Researcher: The target is a DUF1844 domain-containing protein from an Omnitrophica bacterium, possibly just one domain of it: MNFALFISSLGMQALMHLGEVVNPLTNKKETDLKQAKQTIDILEILEKKTKGNLDKKEEQILRDILYETRMKYIEKAGQQK

The starting antibody Fv is: VH: QVQLVQSGAEVKKPGASVKVSCKASGYSFAFSEMHWVRQAPGQGLEWIGKIFPLFGYTHFNQKFEDRATLTVDRSTSTVYMELSSLRSEDTAVYYCAKSRSSYMRYWGQGTTVTVSS VL: DIQMTQSPSSLSASVGDRVTITCRTSGNVNNYLAWYQQKPGKAPKLLIYNANNLADAVPSRFSGSGSGTDYTLTISSLQPEDFATYYCQHSYSIPETFGGGTKVEIK

Computed backbone of the complex, before any changes:
Amino acid sequence: MNFALFISSLGMQALMHLGEVVNPLTNKKETDLKQAKQTIDILEILEKKTKGNLDKKEEQILRDILYETRMKYIEKAGQQK
Amino acid sequence: QVQLVQSGAEVKKPGASVKVSCKASGYSFAFSEMHWVRQAPGQGLEWIGKIFPLFGYTHFNQKFEDRATLTVDRSTSTVYMELSSLRSEDTAVYYCAKSRSSYMRYWGQGTTVTVSS
Amino acid sequence: DIQMTQSPSSLSASVGDRVTITCRTSGNVNNYLAWYQQKPGKAPKLLIYNANNLADAVPSRFSGSGSGTDYTLTISSLQPEDFATYYCQHSYSIPETFGGGTKVEIK
């Protein structure tokens, strides 16, 4: 386990809660916006706490994960209105 | 914007393998699932499988699981679909498609694979 | 596997007609259902996602409805460019599957 794998796993967890990838235990999609938000909040905390301490690969992975999960969260939250 | 460009037509003999490429641009390649769908002449759409490029995780229609392989080259933003042990009924147009919100929003131009003796 | 049964398999209609195509699923797909249009020699085009959301740049004469196991695509006033084959597809679970298609032809 390294930092890139750790944040990538959190990114996958967020996408799972956003219904973007299947739950690997059931092979079915699910949506849990509360859990998605909590996972994104964790990624945001990691972004703050690691600022200035990431290599280029780690920084790009974290930036891409946050962008993709935030955009999907906004989209999914709009659909539930 | 989003573009999916597939490799050219292939003519193969029964028993051979074919490898079709799909080069992607215009989006974050690692975080979007890429699907493969085929269509035999005069027939409907058939889902082959998908890959999540970040980890290379794959899911397949059970019909193809023993013969289909999906791989990625993240440095070139390219997905490859290989189908082995080809038969005449594998003659089809093969499409790659990028999902958005679980739906195939962007499609490649299609690659015709003809399997004939 | 979730089976997708489209009805009818084909239909003939005139410009201006209201067209209704149905998709029945063998299990609940929880609105993870899409509709695609395909013209000969072309890749499919997404029309409707999440059962009832119109995709970008798709004319408002197209609409989707339904839930659970029963879904419908409606074309309120058929236009000349709408003669094509239409497919439903679920993305709820593995494997993802397509319906058999509905060919809409000129009467």

Where does it sit?

Modeller: Every structure and binding effect here is computed, not measured. Numbering is sequential along each chain; H: marks heavy-chain residues, L: light-chain residues, and unprefixed residues are the target's. Heavy-chain aromatics cover a largely hydrophobic helical patch around Met12, Leu15 and Ile65. The light chain and CDR-H3 meet the loop running from Gly19 to Thr31, with further hydrogen bonds to Glu75 and Gln79.

Researcher: The first round combines H:Glu33Phe, L:Tyr32Trp, L:Leu33Phe and L:Ile94Val. H:Glu33 grazes Glu20 and Val21, L:Tyr32 contacts Lys29 and hydrogen-bonds to Thr31, L:Leu33 has no stable contact, and L:Ile94 packs against Val22 and Asn27. Helpful, harmful or neutral?

Modeller: Harmful, in the prediction. H:Phe33 gains packing on Val21 and L:Trp32 on Gly19, but the Thr31 bond and the packing on Asn27 disappear. No single change can be blamed.

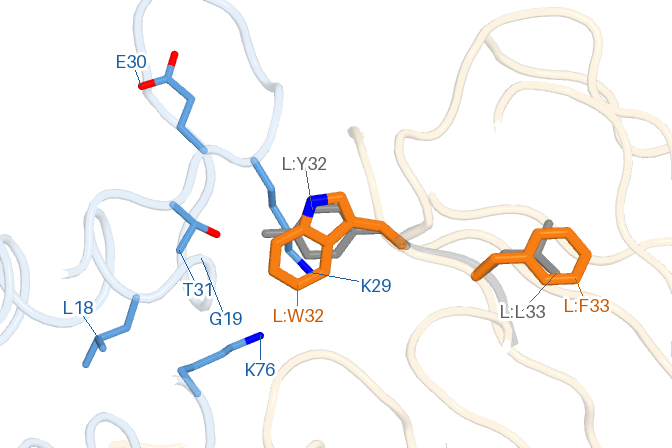
L:Tyr32Trp and L:Leu33Phe near Gly19, Lys29 and Thr31, with old side chains gray, new ones orange and target residues blue. Each close-up shows one of several predicted models, with close polar atoms joined by dashes; some don't hold up in repeat predictions, and the text doesn't count them.

Researcher: Do H:Phe52Tyr, H:Leu54Ile and L:Tyr32Pro hold the target more firmly? H:Phe52 covers Met12, Leu15 and Val21, H:Leu54 brushes Ser8, and L:Tyr32 has its Lys29 and Thr31 contacts.

Modeller: No, far less firmly, as modelled. H:Ile54 packs against Ser8, but H:Tyr52 loses Leu15 and L:Pro32 hardly reaches Lys29. Losing the ring beside that lysine is probably costly.

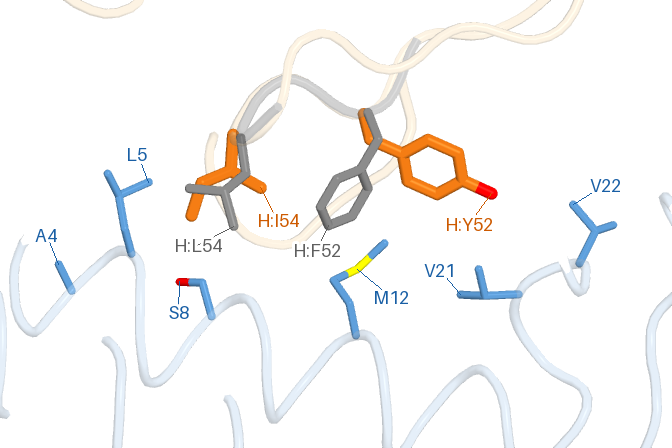
H:Phe52Tyr and H:Leu54Ile near Ser8, Met12 and Val21, with the old binder overlaid on the new pose.

Researcher: Do H:Tyr57Phe, H:Ser102Pro and L:Glu96Gln reduce affinity? H:Tyr57 rests on Met12, H:Ser102 hydrogen-bonds to Lys29 and the Gly19 backbone, and L:Glu96 grazes Lys29.

Modeller: Yes, predicted affinity falls sharply, and no reliable placement emerges. Proline lacks serine's hydroxyl and constrains the backbone, which may disrupt CDR-H3.

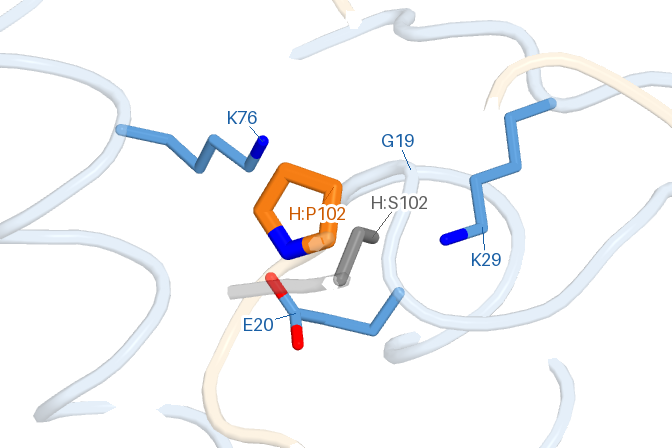
H:Ser102Pro near Gly19, Glu20 and Lys29.

Researcher: Would I regret ordering H:Ser32His, H:Leu54Phe, L:Asn53Arg and L:Ile94Val? H:Ser32 has no stable contact, H:Leu54 brushes Ser8, L:Asn53 brushes Gln79, and L:Ile94 holds Val22 and Asn27.

Modeller: No, predicted binding improves, and all four carry forward. H:Phe54 reaches Ile65, plausibly covering more hydrophobic surface, and H:Ser28 gains a hydrogen bond to Glu68. H:His32 and L:Arg53 touch only lightly, while L:Val94 keeps the isoleucine's contacts.

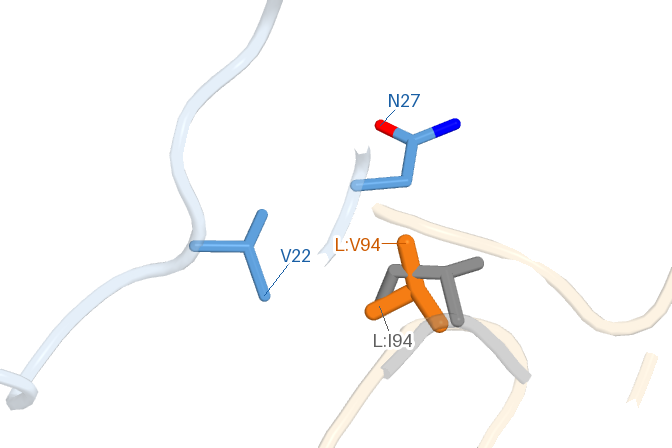
L:Ile94Val beside Val22 and Asn27.

Researcher: How do you rate H:Phe52Thr, H:Phe55Ile and H:Tyr57Met against this new best design so far? Those rings cover Ser8, Met12, Leu15 and Val21 between them.

Modeller: They hurt predicted binding. The pose moves, H:Thr52 packs only on Met12, and the other two make glancing contacts. Removing three rings together probably leaves the patch poorly filled.

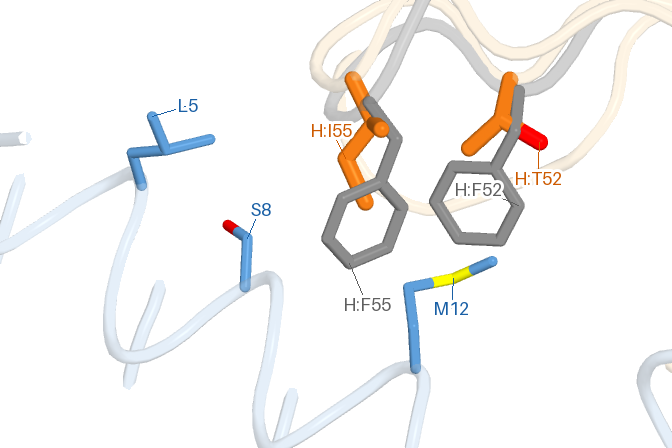
H:Phe55Ile and H:Phe52Thr near Leu5, Ser8 and Met12, with the old binder overlaid on the new pose.

Researcher: Is the target held more firmly with H:Phe31Leu, H:Arg100Lys and L:Val94Ala? H:Phe31 lies across Asp64, Ile65 and Glu68, H:Arg100 grazes Glu75, and L:Val94 holds Val22 and Asn27.

Modeller: No, the predicted hold is much weaker. H:Leu31 packs on Leu15 and Ile65 instead, H:Lys100 has no stable contact, and L:Ala94 loses its packing and backbone bond to Asn27. The smaller side chains seem to lack reach.

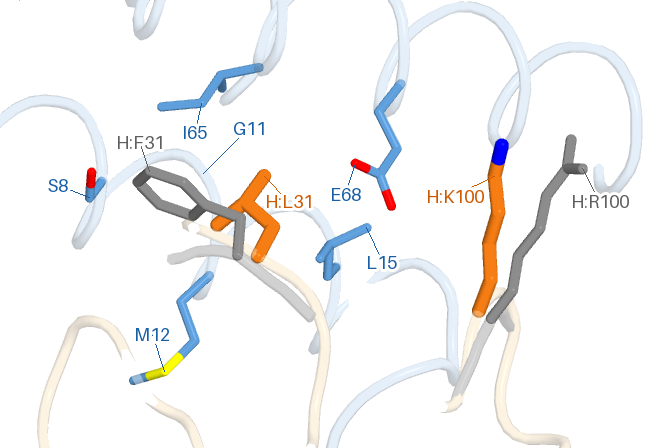
H:Phe31Leu and H:Arg100Lys, with Leu15, Ile65 and Glu68 drawn and the old binder overlaid on the new pose.

Researcher: Does affinity drop with H:Tyr57Leu, H:Ser101Thr and L:Tyr92Pro? H:Tyr57 covers Met12 and Val21, H:Ser101 hydrogen-bonds to Glu75, and L:Tyr92 packs on Lys28 while pairing backbones with Lys29.

Modeller: Yes, computed affinity drops steeply, leaving no trustworthy pose. Proline has no backbone NH and could distort the pairing with Lys29, though it isn't tested alone.

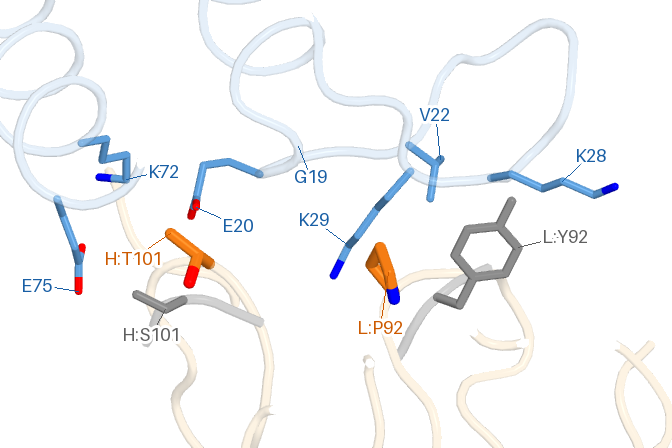
H:Ser101Thr and L:Tyr92Pro overlaid on the earlier pose, with Lys28, Lys29 and Glu75.

Researcher: Would I regret H:Phe52Ser, H:Phe54Leu, H:Tyr57Arg and L:Tyr92His? The old rings touch Leu15 and Val21, Ile65, Met12 and Val21, and Lys28, respectively.

Modeller: Probably; modelled binding gets much worse. H:Leu54 moves to Ser8 and Met12, while H:Ser52 and H:Arg57 scarcely touch the target. L:His92 keeps the backbone bond but loses Lys28. Lost nonpolar packing is the likely cost.

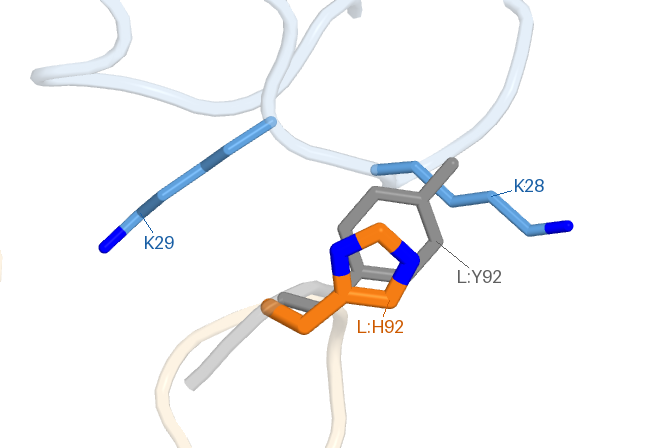
L:Tyr92His beside Lys28 and Lys29.

Researcher: Rate H:Ser28Thr, H:Phe52Ser and H:Tyr57Pro. H:Ser28 hydrogen-bonds to Glu68, and the two rings cover Met12, Leu15 and Val21.

Modeller: They are predicted to hurt. H:Thr28 trades the bond for packing on Asp64, H:Ser52 only skims Met12, and H:Pro57 has no lasting contact, presumably leaving the hydrophobic patch underfilled.

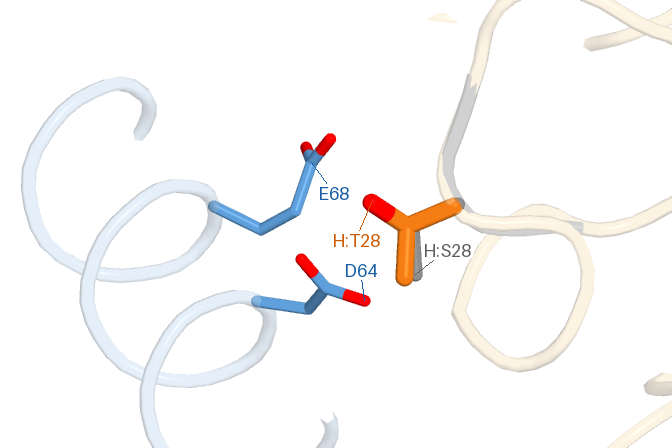
H:Ser28Thr near Asp64 and Glu68, with the old binder overlaid on the new pose.

Researcher: I'm curious whether H:Ser28Asn, H:Phe31Lys and H:His32Ser give a firmer hold. H:Ser28 bonds to Glu68, H:Phe31 spans Asp64, Ile65 and Glu68, and H:His32 grazes Glu68 and Lys72.

Modeller: No, a far looser one is expected. H:Asn28 hydrogen-bonds to Asp64 and H:Lys31 forms a salt bridge with it, while H:Ser32 loses contact. Charge pairing apparently cannot replace the ring's broad packing here.

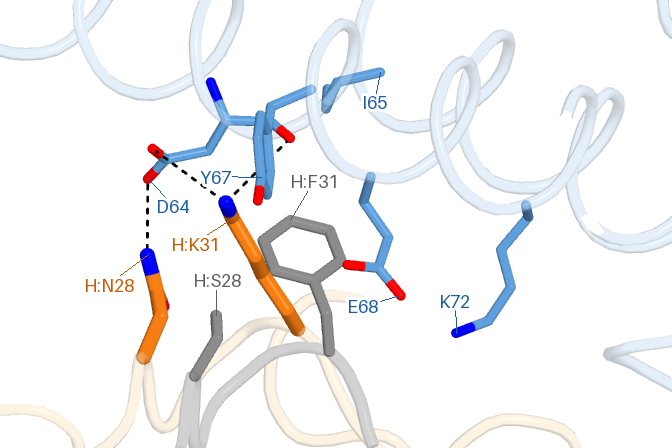
H:Phe31Lys and H:Ser28Asn near Asp64, Ile65 and Glu68.

Researcher: Do H:Phe55Tyr, H:Ser99Asp and L:Tyr32Trp reduce affinity? H:Phe55 covers Ser8, Met12 and Leu15, H:Ser99 has no stable contact, and L:Tyr32 lies against Lys29.

Modeller: No, predicted affinity rises, and all three are kept. H:Tyr55 packs on Ser8 and Met12 and hydrogen-bonds to their backbone, while L:Trp32 spans Gly19 and Lys29. Those additions may outweigh H:Asp99 sitting near the similarly charged Glu20.

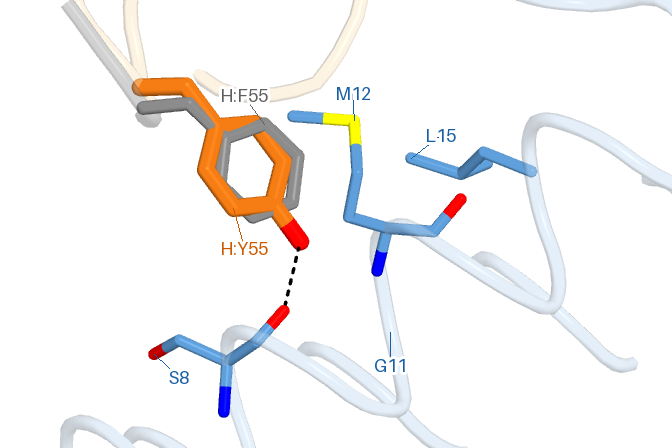
H:Phe55Tyr beside Ser8, Gly11, Met12 and Leu15.

Researcher: Would I regret adding L:Tyr49Phe, L:Ser91Ala and L:Ser93Thr? L:Tyr49, in the framework, brushes Gln79, L:Ser91 bonds to Lys29 through its backbone, and L:Ser93 packs on Lys28.

Modeller: Probably; predicted binding worsens. All three keep their contacts, so the cause is unclear, although elsewhere H:Phe54 loses Ile65 and L:Val94 loses Val22.

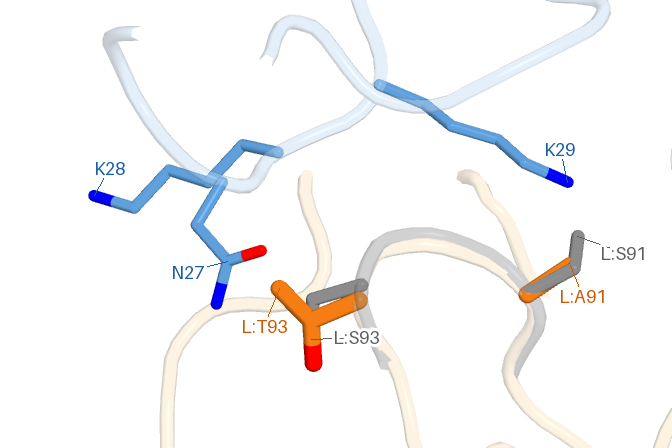
L:Ser93Thr and L:Ser91Ala near Asn27, Lys28 and Lys29.

Researcher: Do H:His32Thr, H:Tyr57Trp and H:Arg100Ser help, hurt or do neither? H:His32 grazes Glu68 and Lys72, H:Tyr57 covers Met12 and Val21, and H:Arg100 now forms a salt bridge with Glu75.

Modeller: They hurt, by the prediction. H:Trp57 keeps only Met12, and the other two lose contact. The missing salt bridge plausibly contributes.

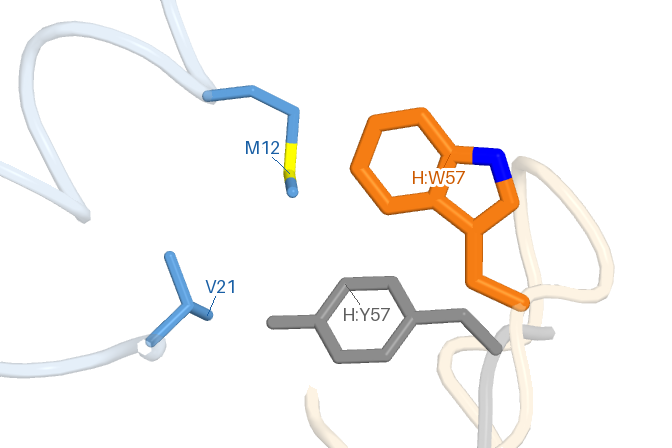
H:Tyr57Trp beside Met12 and Val21.

Researcher: Do H:Phe52Gln, H:Tyr57Arg, L:Ser91Gly and L:Ser93Thr bind more firmly than the best design so far? The rings cover Met12, Leu15 and Val21; the serines meet Lys29 and Lys28.

Modeller: No, far less firmly, as computed. The light-chain contacts persist, but H:Gln52 exchanges Leu15 for Met12 and H:Arg57 only skims the loop. Polar side chains probably suit this greasy surface poorly.

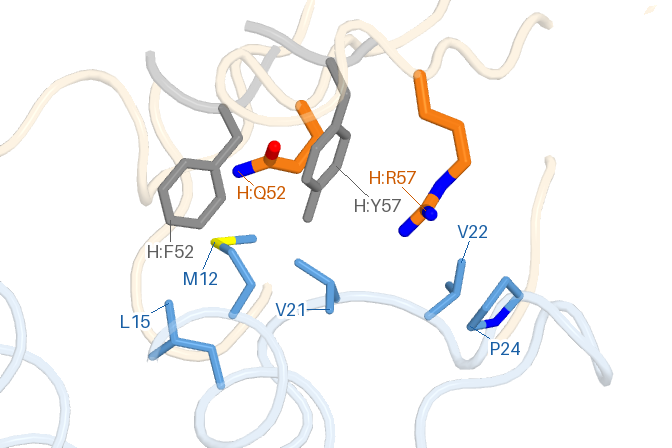
H:Phe52Gln and H:Tyr57Arg near Met12, Leu15, Val21 and Pro24.

Researcher: Do H:Ser102Val, L:Ser91Leu and L:Tyr92Arg lower affinity? All three old residues hydrogen-bond to Lys29; H:Ser102 also bonds to Gly19, and L:Tyr92 packs on Lys28.

Modeller: Yes, predicted affinity falls a long way. H:Val102 packs on Glu20 and Lys29 without either hydrogen bond. The light-chain pair keep their backbone bonds, but L:Arg92 brings positive charge beside Lys28. Lost bonds and repulsion could both matter.

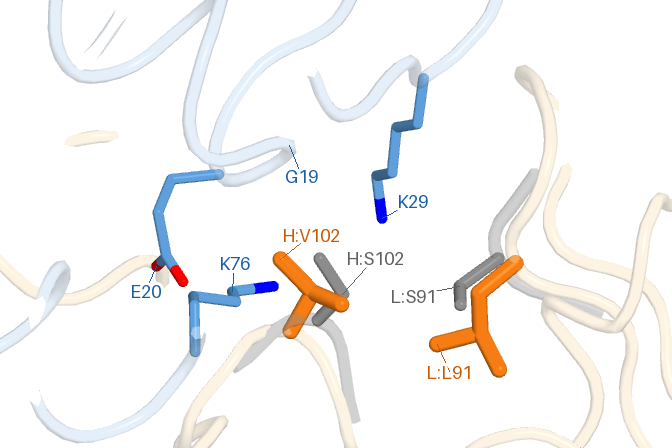
H:Ser102Val and L:Ser91Leu near Gly19, Glu20 and Lys29.

Researcher: Would I regret H:Ser102Phe, L:Arg53Ile and L:Tyr92Ile? H:Ser102 bonds to Gly19 and Lys29, L:Arg53 now packs on Gln79 and bonds to its backbone, and L:Tyr92 holds Lys28 and Lys29.

Modeller: Probably; predicted binding is much worse, with no dependable pose. Like proline and valine, phenylalanine at H:102 lacks the hydroxyl, and it may also crowd the loop.

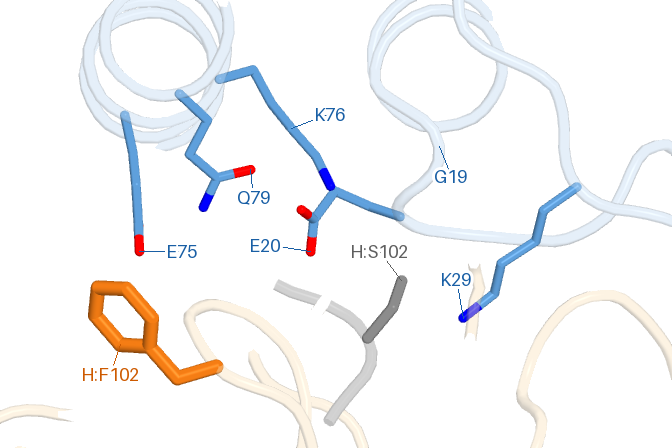
H:Ser102Phe overlaid on the earlier pose near Gly19, Glu20 and Lys29.

Researcher: Rate H:His32Tyr, H:Tyr57Asp and L:Tyr92Gln. H:His32 grazes Glu68 and Lys72, H:Tyr57 covers Met12 and Val21, and L:Tyr92 holds Lys28 and Lys29.

Modeller: They hurt badly in the prediction, and the binder repositions. H:Tyr32 hydrogen-bonds to Glu68, but H:Asp57 loses contact and L:Gln92 keeps only its backbone bond. One new bond probably cannot repay the packing of two rings.

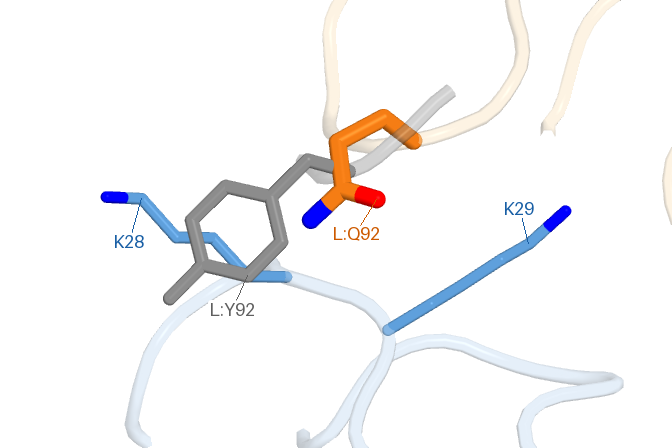
L:Tyr92Gln beside Lys28 and Lys29.

Researcher: Is the hold firmer with H:Phe29Ile, H:Glu33Phe and H:Tyr57Leu? H:Phe29 has no stable contact, H:Glu33 grazes Glu20 and Val21, and H:Tyr57 covers Met12 and Val21.

Modeller: Yes, firmer as modelled, and all three stay. H:Phe33 packs on Val21, H:Leu57 touches lightly, and H:Ile29 stays off the target. H:His32 takes over the Glu68 bond from H:Ser28, while H:Phe54 leaves Ile65. Removing an acid near Glu20 and covering Val21 may help, but both H:Phe33 and H:Leu57 also appear in losing rounds, so context seems to matter.

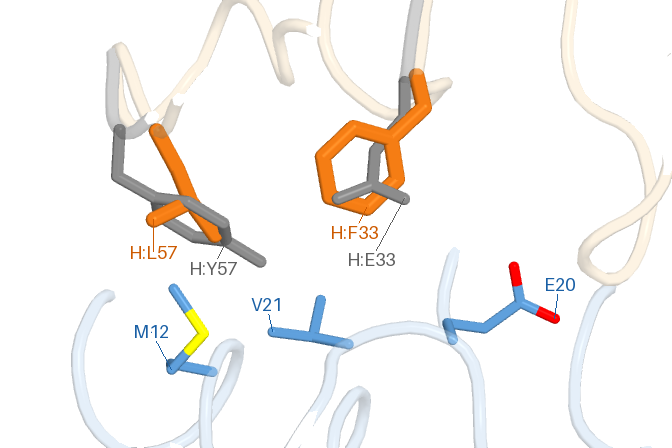
H:Tyr57Leu and H:Glu33Phe near Met12, Glu20 and Val21.

Researcher: Which design is best overall?

Modeller: That one, combining rounds 4, 11 and 18. Its interface is confidently modelled, and its predicted binding is far better than the starting design's. Its sequence is: VH: QVQLVQSGAEVKKPGASVKVSCKASGYSIAFHFMHWVRQAPGQGLEWIGKIFPFYGLTHFNQKFEDRATLTVDRSTSTVYMELSSLRSEDTAVYYCAKDRSSYMRYWGQGTTVTVSS VL: DIQMTQSPSSLSASVGDRVTITCRTSGNVNNWLAWYQQKPGKAPKLLIYNANRLADAVPSRFSGSGSGTDYTLTISSLQPEDFATYYCQHSYSVPETFGGGTKVEIK

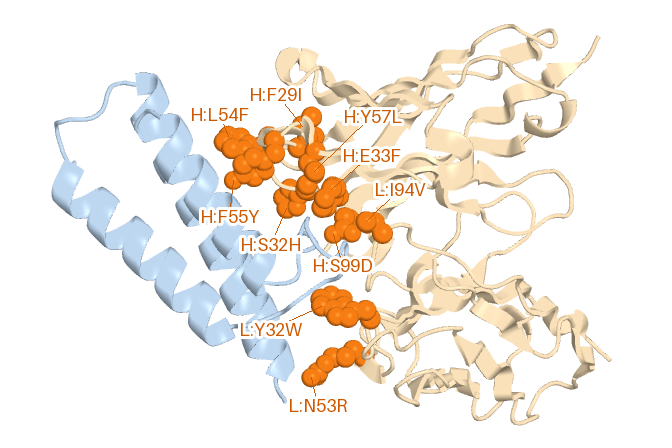
The whole final complex, with the target pale blue, the binder pale orange and side chains that differ from the start as orange spheres.

Researcher: So what does this target want?

Modeller: Changes always come in groups, so each preference is an inference. On the hydrophobic face, the predictions favor aromatics: H:Phe31 across Asp64, Ile65 and Glu68, H:Phe52 on Leu15, H:Phe33 on Val21, H:Phe54 on Ser8, and H:Tyr55 adding hydrogen bonds at Ser8 and Met12. H:57 can be tyrosine or, in the right setting, leucine.

Around Lys29, they favor a small hydroxyl at H:Ser102, rings at L:Trp32 and L:Tyr92, valine or isoleucine at L:94, and intact CDR-L3 backbone bonds. Polar partners suit the rim: H:His32 for Glu68, H:Arg100 and H:Ser101 for Glu75, and L:Asn50 and L:Arg53 for Gln79.

They disfavor proline in the contacting loops, small or polar replacements for H:Phe52, charge at H:31 or H:57, nonpolar residues at H:102, and losing L:Tyr92.